# Fitting an antibody to the helices and loops of TnpV

A lysine, with its long hydrocarbon stem and positively charged tip, offers a binder two kinds of chemistry in one side chain. One such residue projected from a helix at the site examined here, on the TnpV protein of Bacillota.

Target sequence: MKELTYNQVGDYLMPNLKAEEPIFNSRYARMRYNYLKTNYPAHLLALKAKNKLNKHLKTVNQEAMQKIEILMEELLKKQPAPDKETHQMKWVQHMNKLKAQAEEIILKEIIYN

The binder was an antibody Fv, a pair of heavy-chain and light-chain variable domains.

Starting sequences: VH: QVQLQESGPGLVKPSETLSLTCTVSGFSVSVHSWHWVRQAPGKGLEWLGVIGLFGGTTYNTPFTSRLTISVDTSKNQFSLKLSSVTAADTAVYYCARGFRMSFDHWGQGTLVTVSS VL: EIVLTQSPDFQSVTPKEKVTITCRASQSVNKLLHWYQQKPDQSPKLLIKHASELESGIPSRFSGSGSGTDFTLTINSLEAEDAATYYCQQSWDDTVTFGQGTKLEIK

Predicted starting complex, target first:
Amino acid sequence: MKELTYNQVGDYLMPNLKAEEPIFNSRYARMRYNYLKTNYPAHLLALKAKNKLNKHLKTVNQEAMQKIEILMEELLKKQPAPDKETHQMKWVQHMNKLKAQAEEIILKEIIYN
Amino acid sequence: QVQLQESGPGLVKPSETLSLTCTVSGFSVSVHSWHWVRQAPGKGLEWLGVIGLFGGTTYNTPFTSRLTISVDTSKNQFSLKLSSVTAADTAVYYCARGFRMSFDHWGQGTLVTVSS
Amino acid sequence: EIVLTQSPDFQSVTPKEKVTITCRASQSVNKLLHWYQQKPDQSPKLLIKHASELESGIPSRFSGSGSGTDFTLTINSLEAEDAATYYCQQSWDDTVTFGQGTKLEIK
């Protein structure tokens, strides 16, 4: 364990309890953080104080990524893509449409919850 | 059925760039995350990195300056480039499909030897 | 980075016996711990996902348990074909890591 630093708090020294800073290693982690900052600032503060913010952001990102893969498989089964070799532009449009549908669900159910 | 096939040169000279391609069949490369894992002869598995559904990449810390993973949706392929190789990069290289945070499909692996 | 430590490194086992392999994580990985089997000159094969979920097509003699930092792969009534190297893998962190492997041989 590294040495602790100390800050003055009132009349005595306290361990450096700087609020945990977010580490954004994914877009969903950033979106979740901004949602909490805007809509649930007290909860965000509690996560920072408990040193649980980055664990929370990581958990939410992992849940979103697992769900979006499941959703994409389900959506693609219901709405098969056109032939990629002969209709490449329509294929790209179709896949982007499905990704947008899956992401809308993820945002509603996991990120903006 | 999902199949993954690695391809690329089996011999690479030191200081050059190792380049591999994984061809995916039976499923679209645009739907899942795609990983590279390697195994030095007689050693364990080492994760190199991933390219995700929206094109974001994450690389294992020792490789962040040397590794590039990319996807080519038109060919249903994803690729690895590892620059400035040394003998320590000699390994069997596997591509793998990520699904629900585990690797449920793997290529057969391709041995890459780094030697003069 | 999360270090996964497997025990034992090597085990010689008699057919029909119960085999237990452990994986200890340096920090909690919740249930995001997976097990793979690798036979010589073959690719790894997924056995167990999410600590205890048996992958489709894997014999029921394989089971997994654990959460947090301590995980166990169990093979009830070992068969000769189970001689292989077994790896645990965590997906809790952005950087995926594997355990060092456990080699099982048949006596």
């Amino acid at each position: 364990m590294k040495e602790l630093t100390y800050n003055q708090v009132g009349d005595y020294l306290m361990p450096n309890l700087k609020a945990e800073e977010p580490i954004f290693n994914s877009r969903y982690a950033r979106m979740r953080y901004n949602y909490l900052k805007t809509n649930y600032p007290a909860h965000l503060l509690a996560l920072k104080a408990k040193n649980k913010l980055n664990k929370h952001l990581k958990t939410v990102n992992q849940e979103a990524m697992q769900k979006i893969e499941i959703l994409m498989e389900e959506l693609l089964k219901k709405q098969p893509a056109p032939d990629k070799e002969t209709h490449q532009m329509k294929w790209v449009q179709h896949m982007n449409k499905l990704k947008a549908q899956a992401e809308e669900i993820i945002l509603k159910e996991i990120i903006y919850n | 059925q999902v199949q993954l096939q690695e391809s690329g040169p089996g011999l690479v000279k030191p200081s050059e760039t190792l380049s591999l391609t994984c061809t995916v069949s039976g499923f679209s490369v645009s739907v899942h995350s795609w990983h590279w894992v390697r195994q030095a002869p007689g050693k364990g598995l080492e994760w190199l990195g991933v390219i995700g559904l929206f094109g974001g990449t994450t690389y294992n810390t020792p490789f962040t300056s040397r590794l590039t993973i990319s996807v080519d949706t038109s060919k249903n392929q994803f690729s690895l480039k590892l620059s400035s190789v040394t003998a320590a990069d000699t390994a069997v290289y596997y591509c793998a499909r990520g699904f629900r945070m585990s690797f449920d499909h793997w290529g057969q692996g391709t041995l890459v030897t780094v030697s003069s | 980075e999360i270090v996964l430590t497997q025990s034992p490194d090597f085990q010689s086992v008699t057919p029909k016996e119960k085999v237990t392999i452990t994986c200890r994580a340096s920090q909690s990985v919740n249930k995001l711990l997976h097990w793979y089997q690798q036979k010589p000159d073959q690719s790894p094969k997924l056995l167990i996902k999410h600590a205890s979920e048996l992958e489709s097509g894997i014999p029921s003699r394989f089971s997994g348990s654990g959460s947090g930092t301590d995980f166990t792969l169990t093979i009830n009534s070992l068969e000769a074909e189970d001689a292989a190297t077994y790896y645990c893998q965590q997906s809790w962190d952005d950087t995926v890591t594997f355990g060092q492997g456990t080699k099982l041989e048949i006596k």

All structures and binding effects described here were computed, and none was measured. Residues were numbered sequentially along each chain rather than by an antibody convention. Each variant was compared with the template, the best design up to that point. The starting design, which served as the first template, had no reliable modelled position on the target.

## The heavy-chain loops and CDR-L3

Heavy-chain Val31Pro + Gly98Lys, in the binding loops CDR-H1 and CDR-H3, gave a poorer predicted binder. Neither design could be placed on TnpV with confidence, so contacts offered no explanation. Both introducing proline and removing glycine restrict a backbone, and either might have distorted a loop. The starting design remained the template.

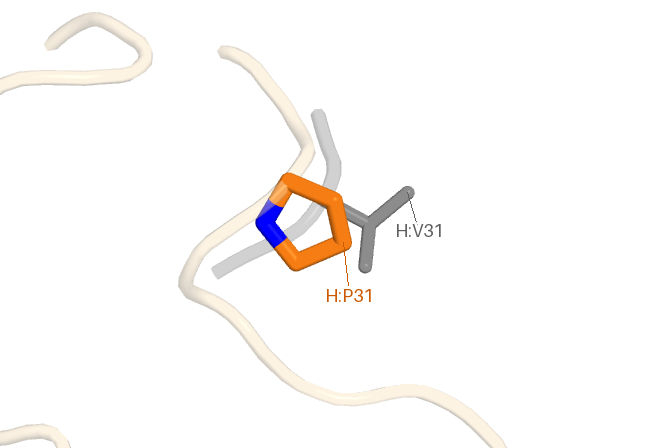
Heavy-chain Val31Pro, with the old binder laid onto the new pose, the old side chain gray and the new one orange; target residues, blue in other close-ups, were too distant to draw. Dashes in these pictures mark polar contacts in a single prediction; the text follows the consensus of the predictions, so the two can differ.

Light-chain Asp94Tyr, in CDR-L3, was predicted to strengthen binding. The antibody now took up a defined position, with the tyrosine lying against target Asn25 and Ser26 in a loop and target Lys58 and Asn61 in a helix. A broad aromatic ring could plausibly span these two elements where a short, charged aspartate could not. This variant became the template.

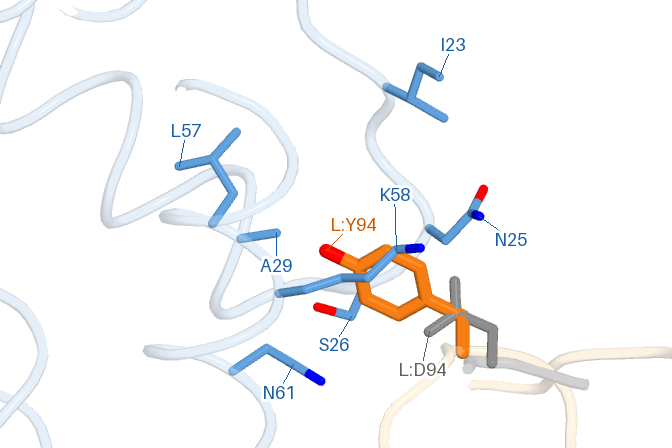
Light-chain Asp94Tyr among target residues including Asn25, Ser26, Lys58 and Asn61.

With heavy-chain Ser102Ala + light-chain Ser91Gly + light-chain Tyr94Asn, the modelled interface deteriorated. In the template, heavy-chain Ser102 in CDR-H3 made no consistent contact, while light-chain Ser91 formed a backbone hydrogen bond to target Gln62. The variant had no dependable placement. Loss of the tyrosine ring was a likely contributor, although the replacements were not separated, and the combination was discarded.

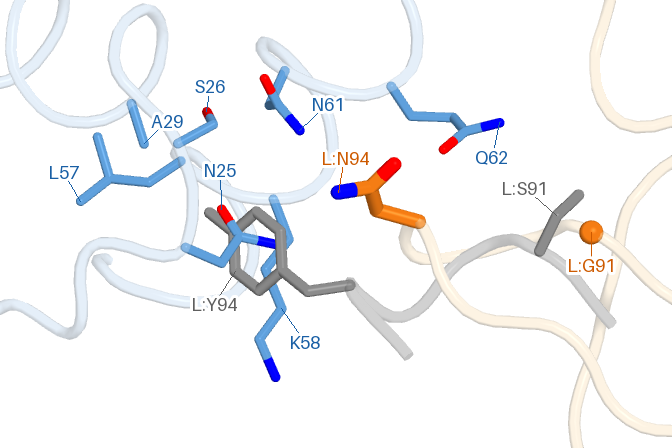
Light-chain Ser91Gly + Tyr94Asn near target Asn25, Ser26, Lys58, Asn61 and Gln62.

## Around target Ile68 and Lys58

Heavy-chain Leu53Phe, in CDR-H2, was predicted to bind worse. The leucine had nestled against target Ile68, Met72 and Lys99, and had made a backbone hydrogen bond to that lysine. With phenylalanine, the binding geometry became uncertain. Both side chains are hydrophobic, so shape probably mattered: a rigid, flat ring may not have fitted a space that suited a smaller, branched group. Leucine was retained.

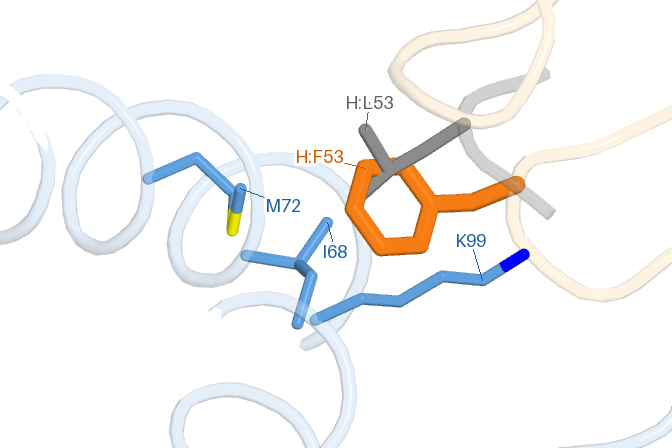
Heavy-chain Leu53Phe beside target Ile68, Met72 and Lys99.

Light-chain Asp93Gly produced a much poorer predicted binder. This CDR-L3 aspartate had formed a salt bridge with target Lys58, the same residue that the neighbouring tyrosine touched, and the variant no longer settled into a clear position. Glycine removed the negative charge and may also have loosened the loop carrying the ring. The template kept its aspartate.

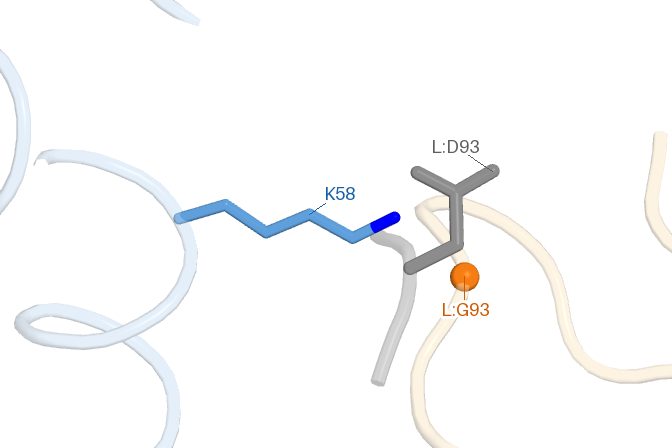
Light-chain Asp93Gly with target Lys58.

## CDR-H1 and the acidic helix face

Heavy-chain Ser28Val + His32Glu was predicted to weaken binding greatly. Of these two CDR-H1 residues, the serine had only grazed target Trp91 and Met95, whereas the histidine had rested against target Glu73 and formed a hydrogen bond with it. The variant could not be reliably placed and was dropped. Repulsion between the new glutamate and target Glu69 and Glu73 was a reasonable explanation, but an effect of the valine could not be excluded.

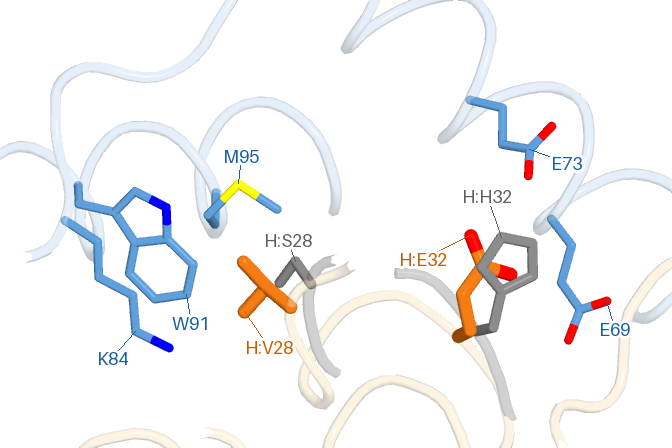
Heavy-chain Ser28Val + His32Glu laid onto the template's pose, with target Glu69, Glu73, Lys84, Trp91 and Met95.

The single replacement heavy-chain His32Lys gave a poorer predicted binder. Lysine only brushed target Glu69 and Glu73 and did not reproduce the histidine's hydrogen bond. Packing was also lost elsewhere, between heavy-chain Val31 and target Met72, and between heavy-chain Leu53 and target Ile68 and Lys99. A positive charge near an acidic surface was apparently insufficient when the surrounding fit suffered.

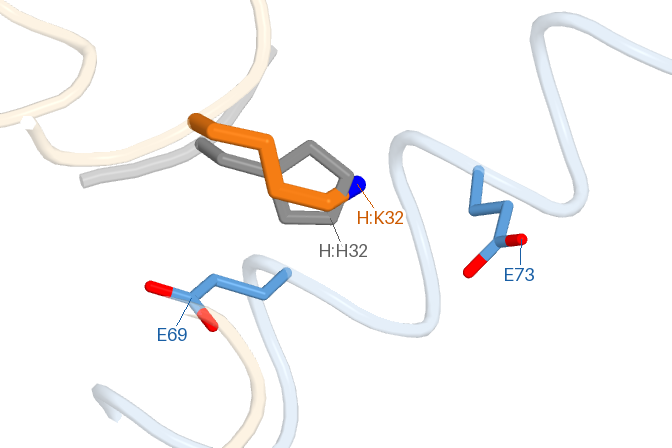
Heavy-chain His32Lys facing target Glu69 and Glu73.

Heavy-chain His32Asn left predicted binding about the same. Asparagine lost the histidine's contacts with target Glu73 and made only a glancing contact with target Glu69. This suggested that the original hydrogen bond was dispensable, and that the lysine variant had suffered more from the disturbed packing nearby. Histidine stayed in the template.

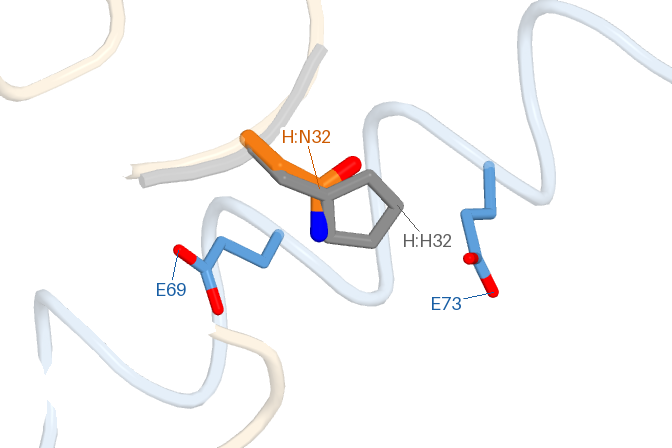
Heavy-chain His32Asn facing target Glu69 and Glu73.

## Along the helix from target Lys58 to Glu73

Heavy-chain Arg100Pro + heavy-chain Met101Phe + light-chain Tyr94Asp was predicted to bind worse. In CDR-H3, the arginine had touched target Ile70 and made a backbone hydrogen bond to target Glu69, while the methionine lay against target Gln66. Proline could have disrupted that backbone arrangement, and the light-chain replacement restored the starting aspartate at the expense of the ring. No well-defined complex emerged, and the loss could not be assigned to one change.

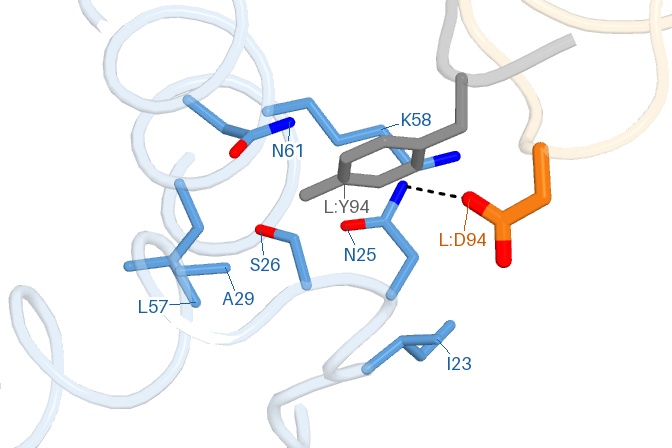
Light-chain Tyr94Asp near target Ile23, Asn25, Ser26, Lys58 and Asn61.

After light-chain Ser91Leu + Asp93Ser, the modelled interface deteriorated sharply. The original residues had supplied a backbone hydrogen bond to target Gln62 and the salt bridge to target Lys58, respectively; the variant's contacts were uncertain. Serine, like glycine before it, lacked the charge for that bridge. The result fitted a need for aspartate, though the bulkier leucine might also have crowded the loop.

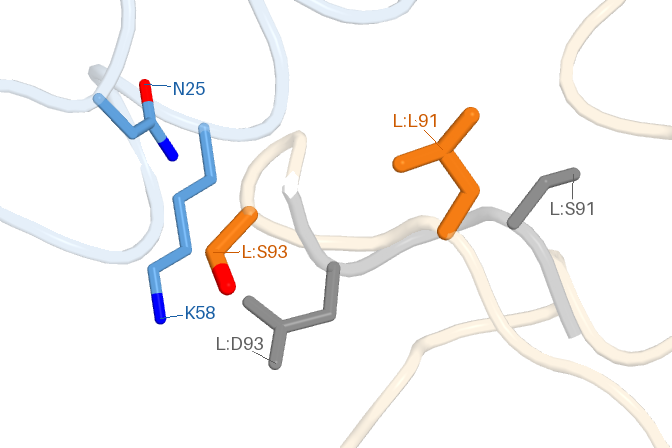
Light-chain Ser91Leu + Asp93Ser with target Asn25 and Lys58.

Heavy-chain Val31Thr + Ser33Thr + Arg97Ser was a far poorer predicted binder. In CDR-H1, the valine had lain against target Met72, and the serine had formed hydrogen bonds to target Glu69 through both backbone and side chain. The CDR-H3 arginine had scarcely reached target Glu73. Added polarity beside the methionine, crowding beside the glutamate or altered loop support could each have explained why the variant lacked a clear binding mode.

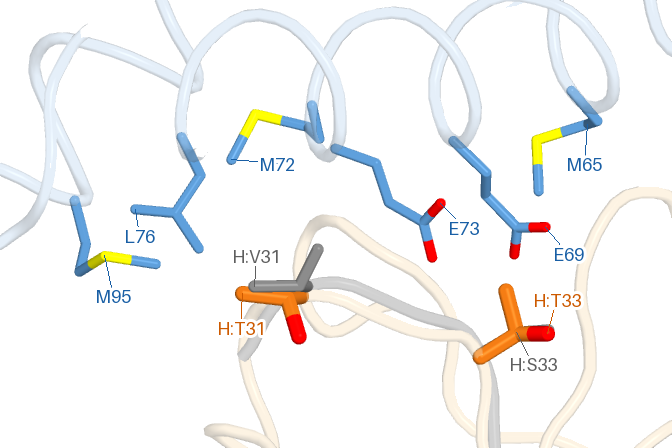
Heavy-chain Val31Thr + Ser33Thr laid onto the template's pose, near target Met65, Glu69, Met72 and Glu73.

## CDR-H2 and target Ile68, Lys99 and Glu103

Heavy-chain Phe54Arg was predicted to weaken binding substantially. The phenylalanine had covered target Ile68, Lys99 and Glu103. Although arginine might in principle have paired with the glutamate, the variant found no convincing position. The patch probably behaved as a nonpolar surface, built from isoleucine and the stems of the charged residues, and the target lysine may also have repelled arginine.

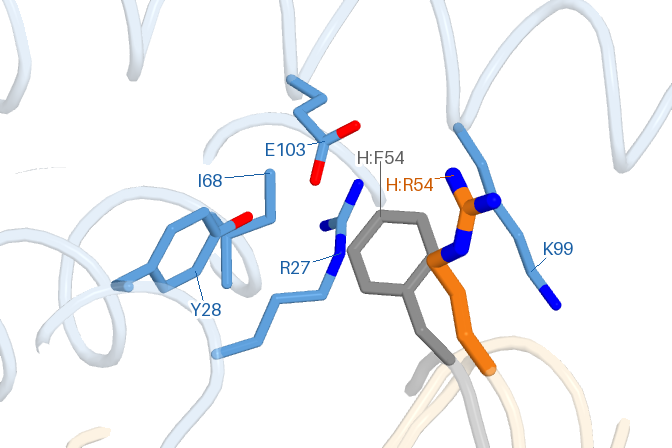
Heavy-chain Phe54Arg laid onto the template's pose, with target Arg27, Tyr28, Ile68, Lys99 and Glu103.

Heavy-chain Phe54Glu + heavy-chain Phe99Met + light-chain Ser91Tyr was predicted to bind much worse. Besides putting a charge on the same patch, it removed a CDR-H3 ring that had contacted target Glu69, Ile70 and Glu73, and enlarged the residue whose backbone bonded to target Gln62. Its placement was unresolved. The outcome was consistent with neither charge suiting heavy-chain position 54, without isolating that effect. The template still carried only light-chain Asp94Tyr.

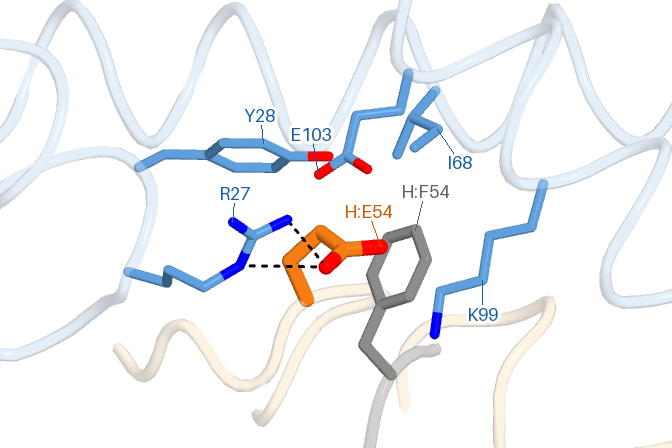
Heavy-chain Phe54Glu with target Arg27, Tyr28, Ile68, Lys99 and Glu103.

## The CDR-H1 and CDR-L3 sides of the interface

With heavy-chain Ser30Gly + light-chain Trp92Phe, the modelled interface improved greatly. The CDR-H1 glycine preserved the serine's backbone hydrogen bond to target Lys99. In CDR-L3, phenylalanine kept the tryptophan's contact with target Lys58 and backbone hydrogen bond to target Gln62, while adding packing against target Lys55 and Gln62. Light-chain Tyr94 also reached target Ala29, although heavy-chain Val31 lost its packing with target Met72.

The smaller ring may have let CDR-L3 sit closer, or glycine may have relaxed CDR-H1. Neither replacement was tested alone, and both passed into the new template.

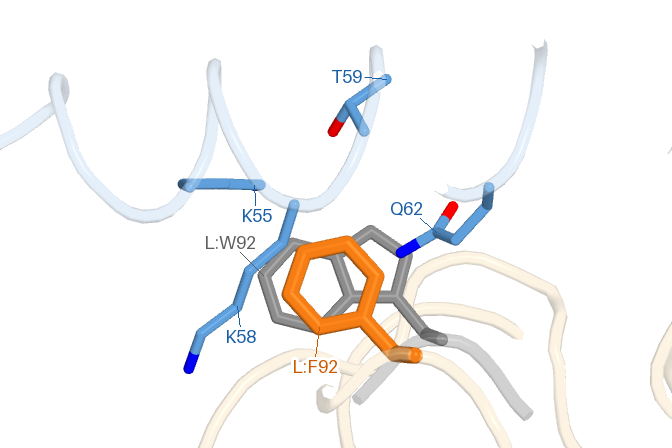
Light-chain Trp92Phe beside target Lys55, Lys58, Thr59 and Gln62.

Heavy-chain His32Arg + Phe54Met + Ser102Ala yielded a better predicted binder. Arginine stayed against target Glu73 and formed a salt bridge in place of the hydrogen bond. Its broad, charged end may have achieved a geometry that lysine had not. Methionine maintained the contacts with target Ile68, Lys99 and Glu103, suggesting that a nonpolar chain could serve there without a ring. Alanine, like serine, made no lasting contact.

Elsewhere, light-chain Tyr94 gained a hydrogen bond to the backbone of target Ile23, and heavy-chain Val31 lost its packing with target Leu76. The salt bridge was an attractive explanation for the gain, but the credit belonged to the set, which was carried forward whole.

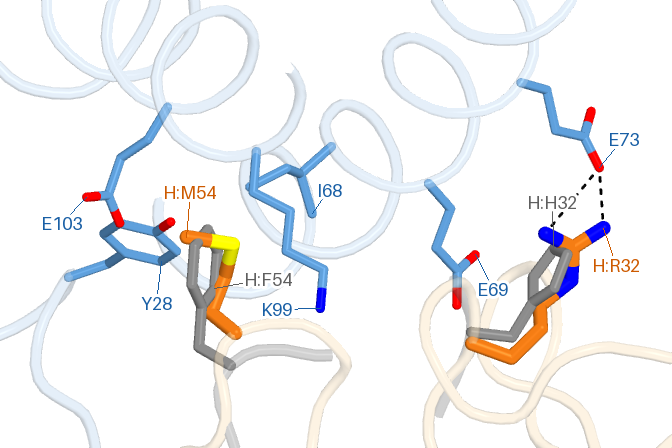
Heavy-chain His32Arg + Phe54Met near target Ile68, Glu69, Glu73, Lys99 and Glu103.

Light-chain Tyr94Leu was predicted to weaken binding severely. The tyrosine had touched target Asn25, Ser26, Ala29, Lys58 and Asn61 and bonded to the backbone of target Ile23; the leucine variant had no trustworthy placement. Hydrophobicity alone seemed inadequate in this largely polar niche, since leucine offered neither a flat ring nor a hydroxyl. Tyrosine was retained.

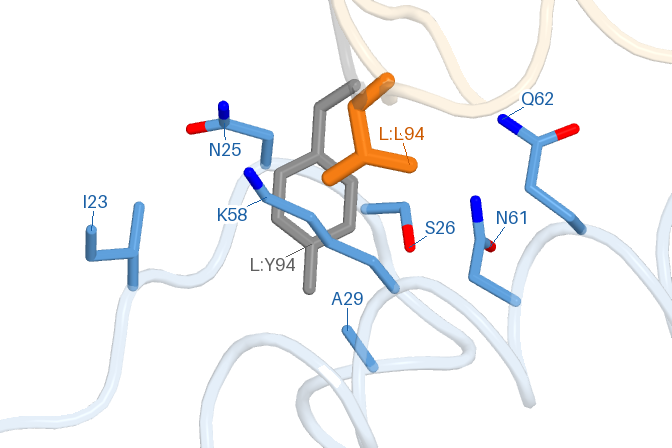
Light-chain Tyr94Leu among target Ile23, Asn25, Ser26, Ala29, Lys58 and Asn61.

## The whole interface

The best design overall combined heavy-chain Ser30Gly + His32Arg + Phe54Met + Ser102Ala with light-chain Trp92Phe + Asp94Tyr. It was a far better predicted binder than the starting design, and its interface was modelled with confidence.

Final sequences: VH: QVQLQESGPGLVKPSETLSLTCTVSGFSVGVRSWHWVRQAPGKGLEWLGVIGLMGGTTYNTPFTSRLTISVDTSKNQFSLKLSSVTAADTAVYYCARGFRMAFDHWGQGTLVTVSS VL: EIVLTQSPDFQSVTPKEKVTITCRASQSVNKLLHWYQQKPDQSPKLLIKHASELESGIPSRFSGSGSGTDFTLTINSLEAEDAATYYCQQSFDYTVTFGQGTKLEIK

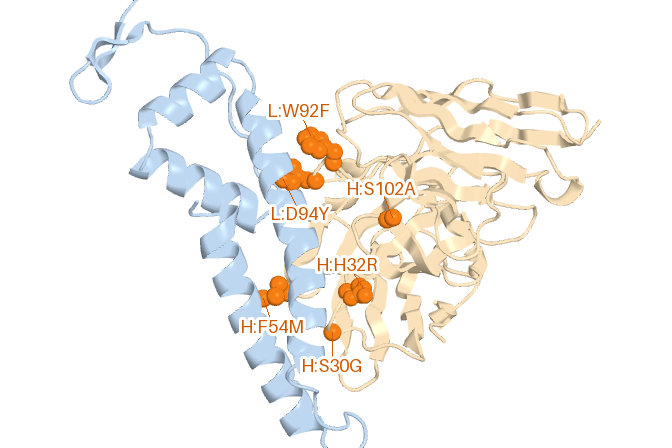
The final complex, with the target pale blue, the binder pale orange and the side chains that differed from the start as orange spheres.

The predictions favored surrounding target Lys58 with complementary CDR-L3 chemistry. Light-chain Asp93 supplied the opposite charge, and light-chain Tyr94 spanned the gap between the helix and the nearby target loop; single replacements supported both choices. Light-chain Phe92 covered target Lys55 and Lys58, though its benefit was seen only together with heavy-chain Gly30.

Against target Ile68 and Lys99, they favored nonpolar side chains: leucine at heavy-chain position 53, and methionine or phenylalanine at 54. Opposite target Glu73, the best design carried heavy-chain Arg32, while histidine and asparagine had performed alike. Heavy-chain Phe99, Arg100 and Met101 lined the helix from target Gln62 to Glu69, joined by light-chain Leu32 at the glutamine. The heavy-chain framework residues Thr73 and Asn76 reached target Lys84, but their contribution was untested.

The predictions argued against removing the light-chain tyrosine at 94 or aspartate at 93, enlarging heavy-chain Leu53 to phenylalanine, or placing a charge at heavy-chain position 54. At heavy-chain position 32, they disfavored lysine and probably glutamate, suggesting that a complementary charge was useful only when the side chain also fitted.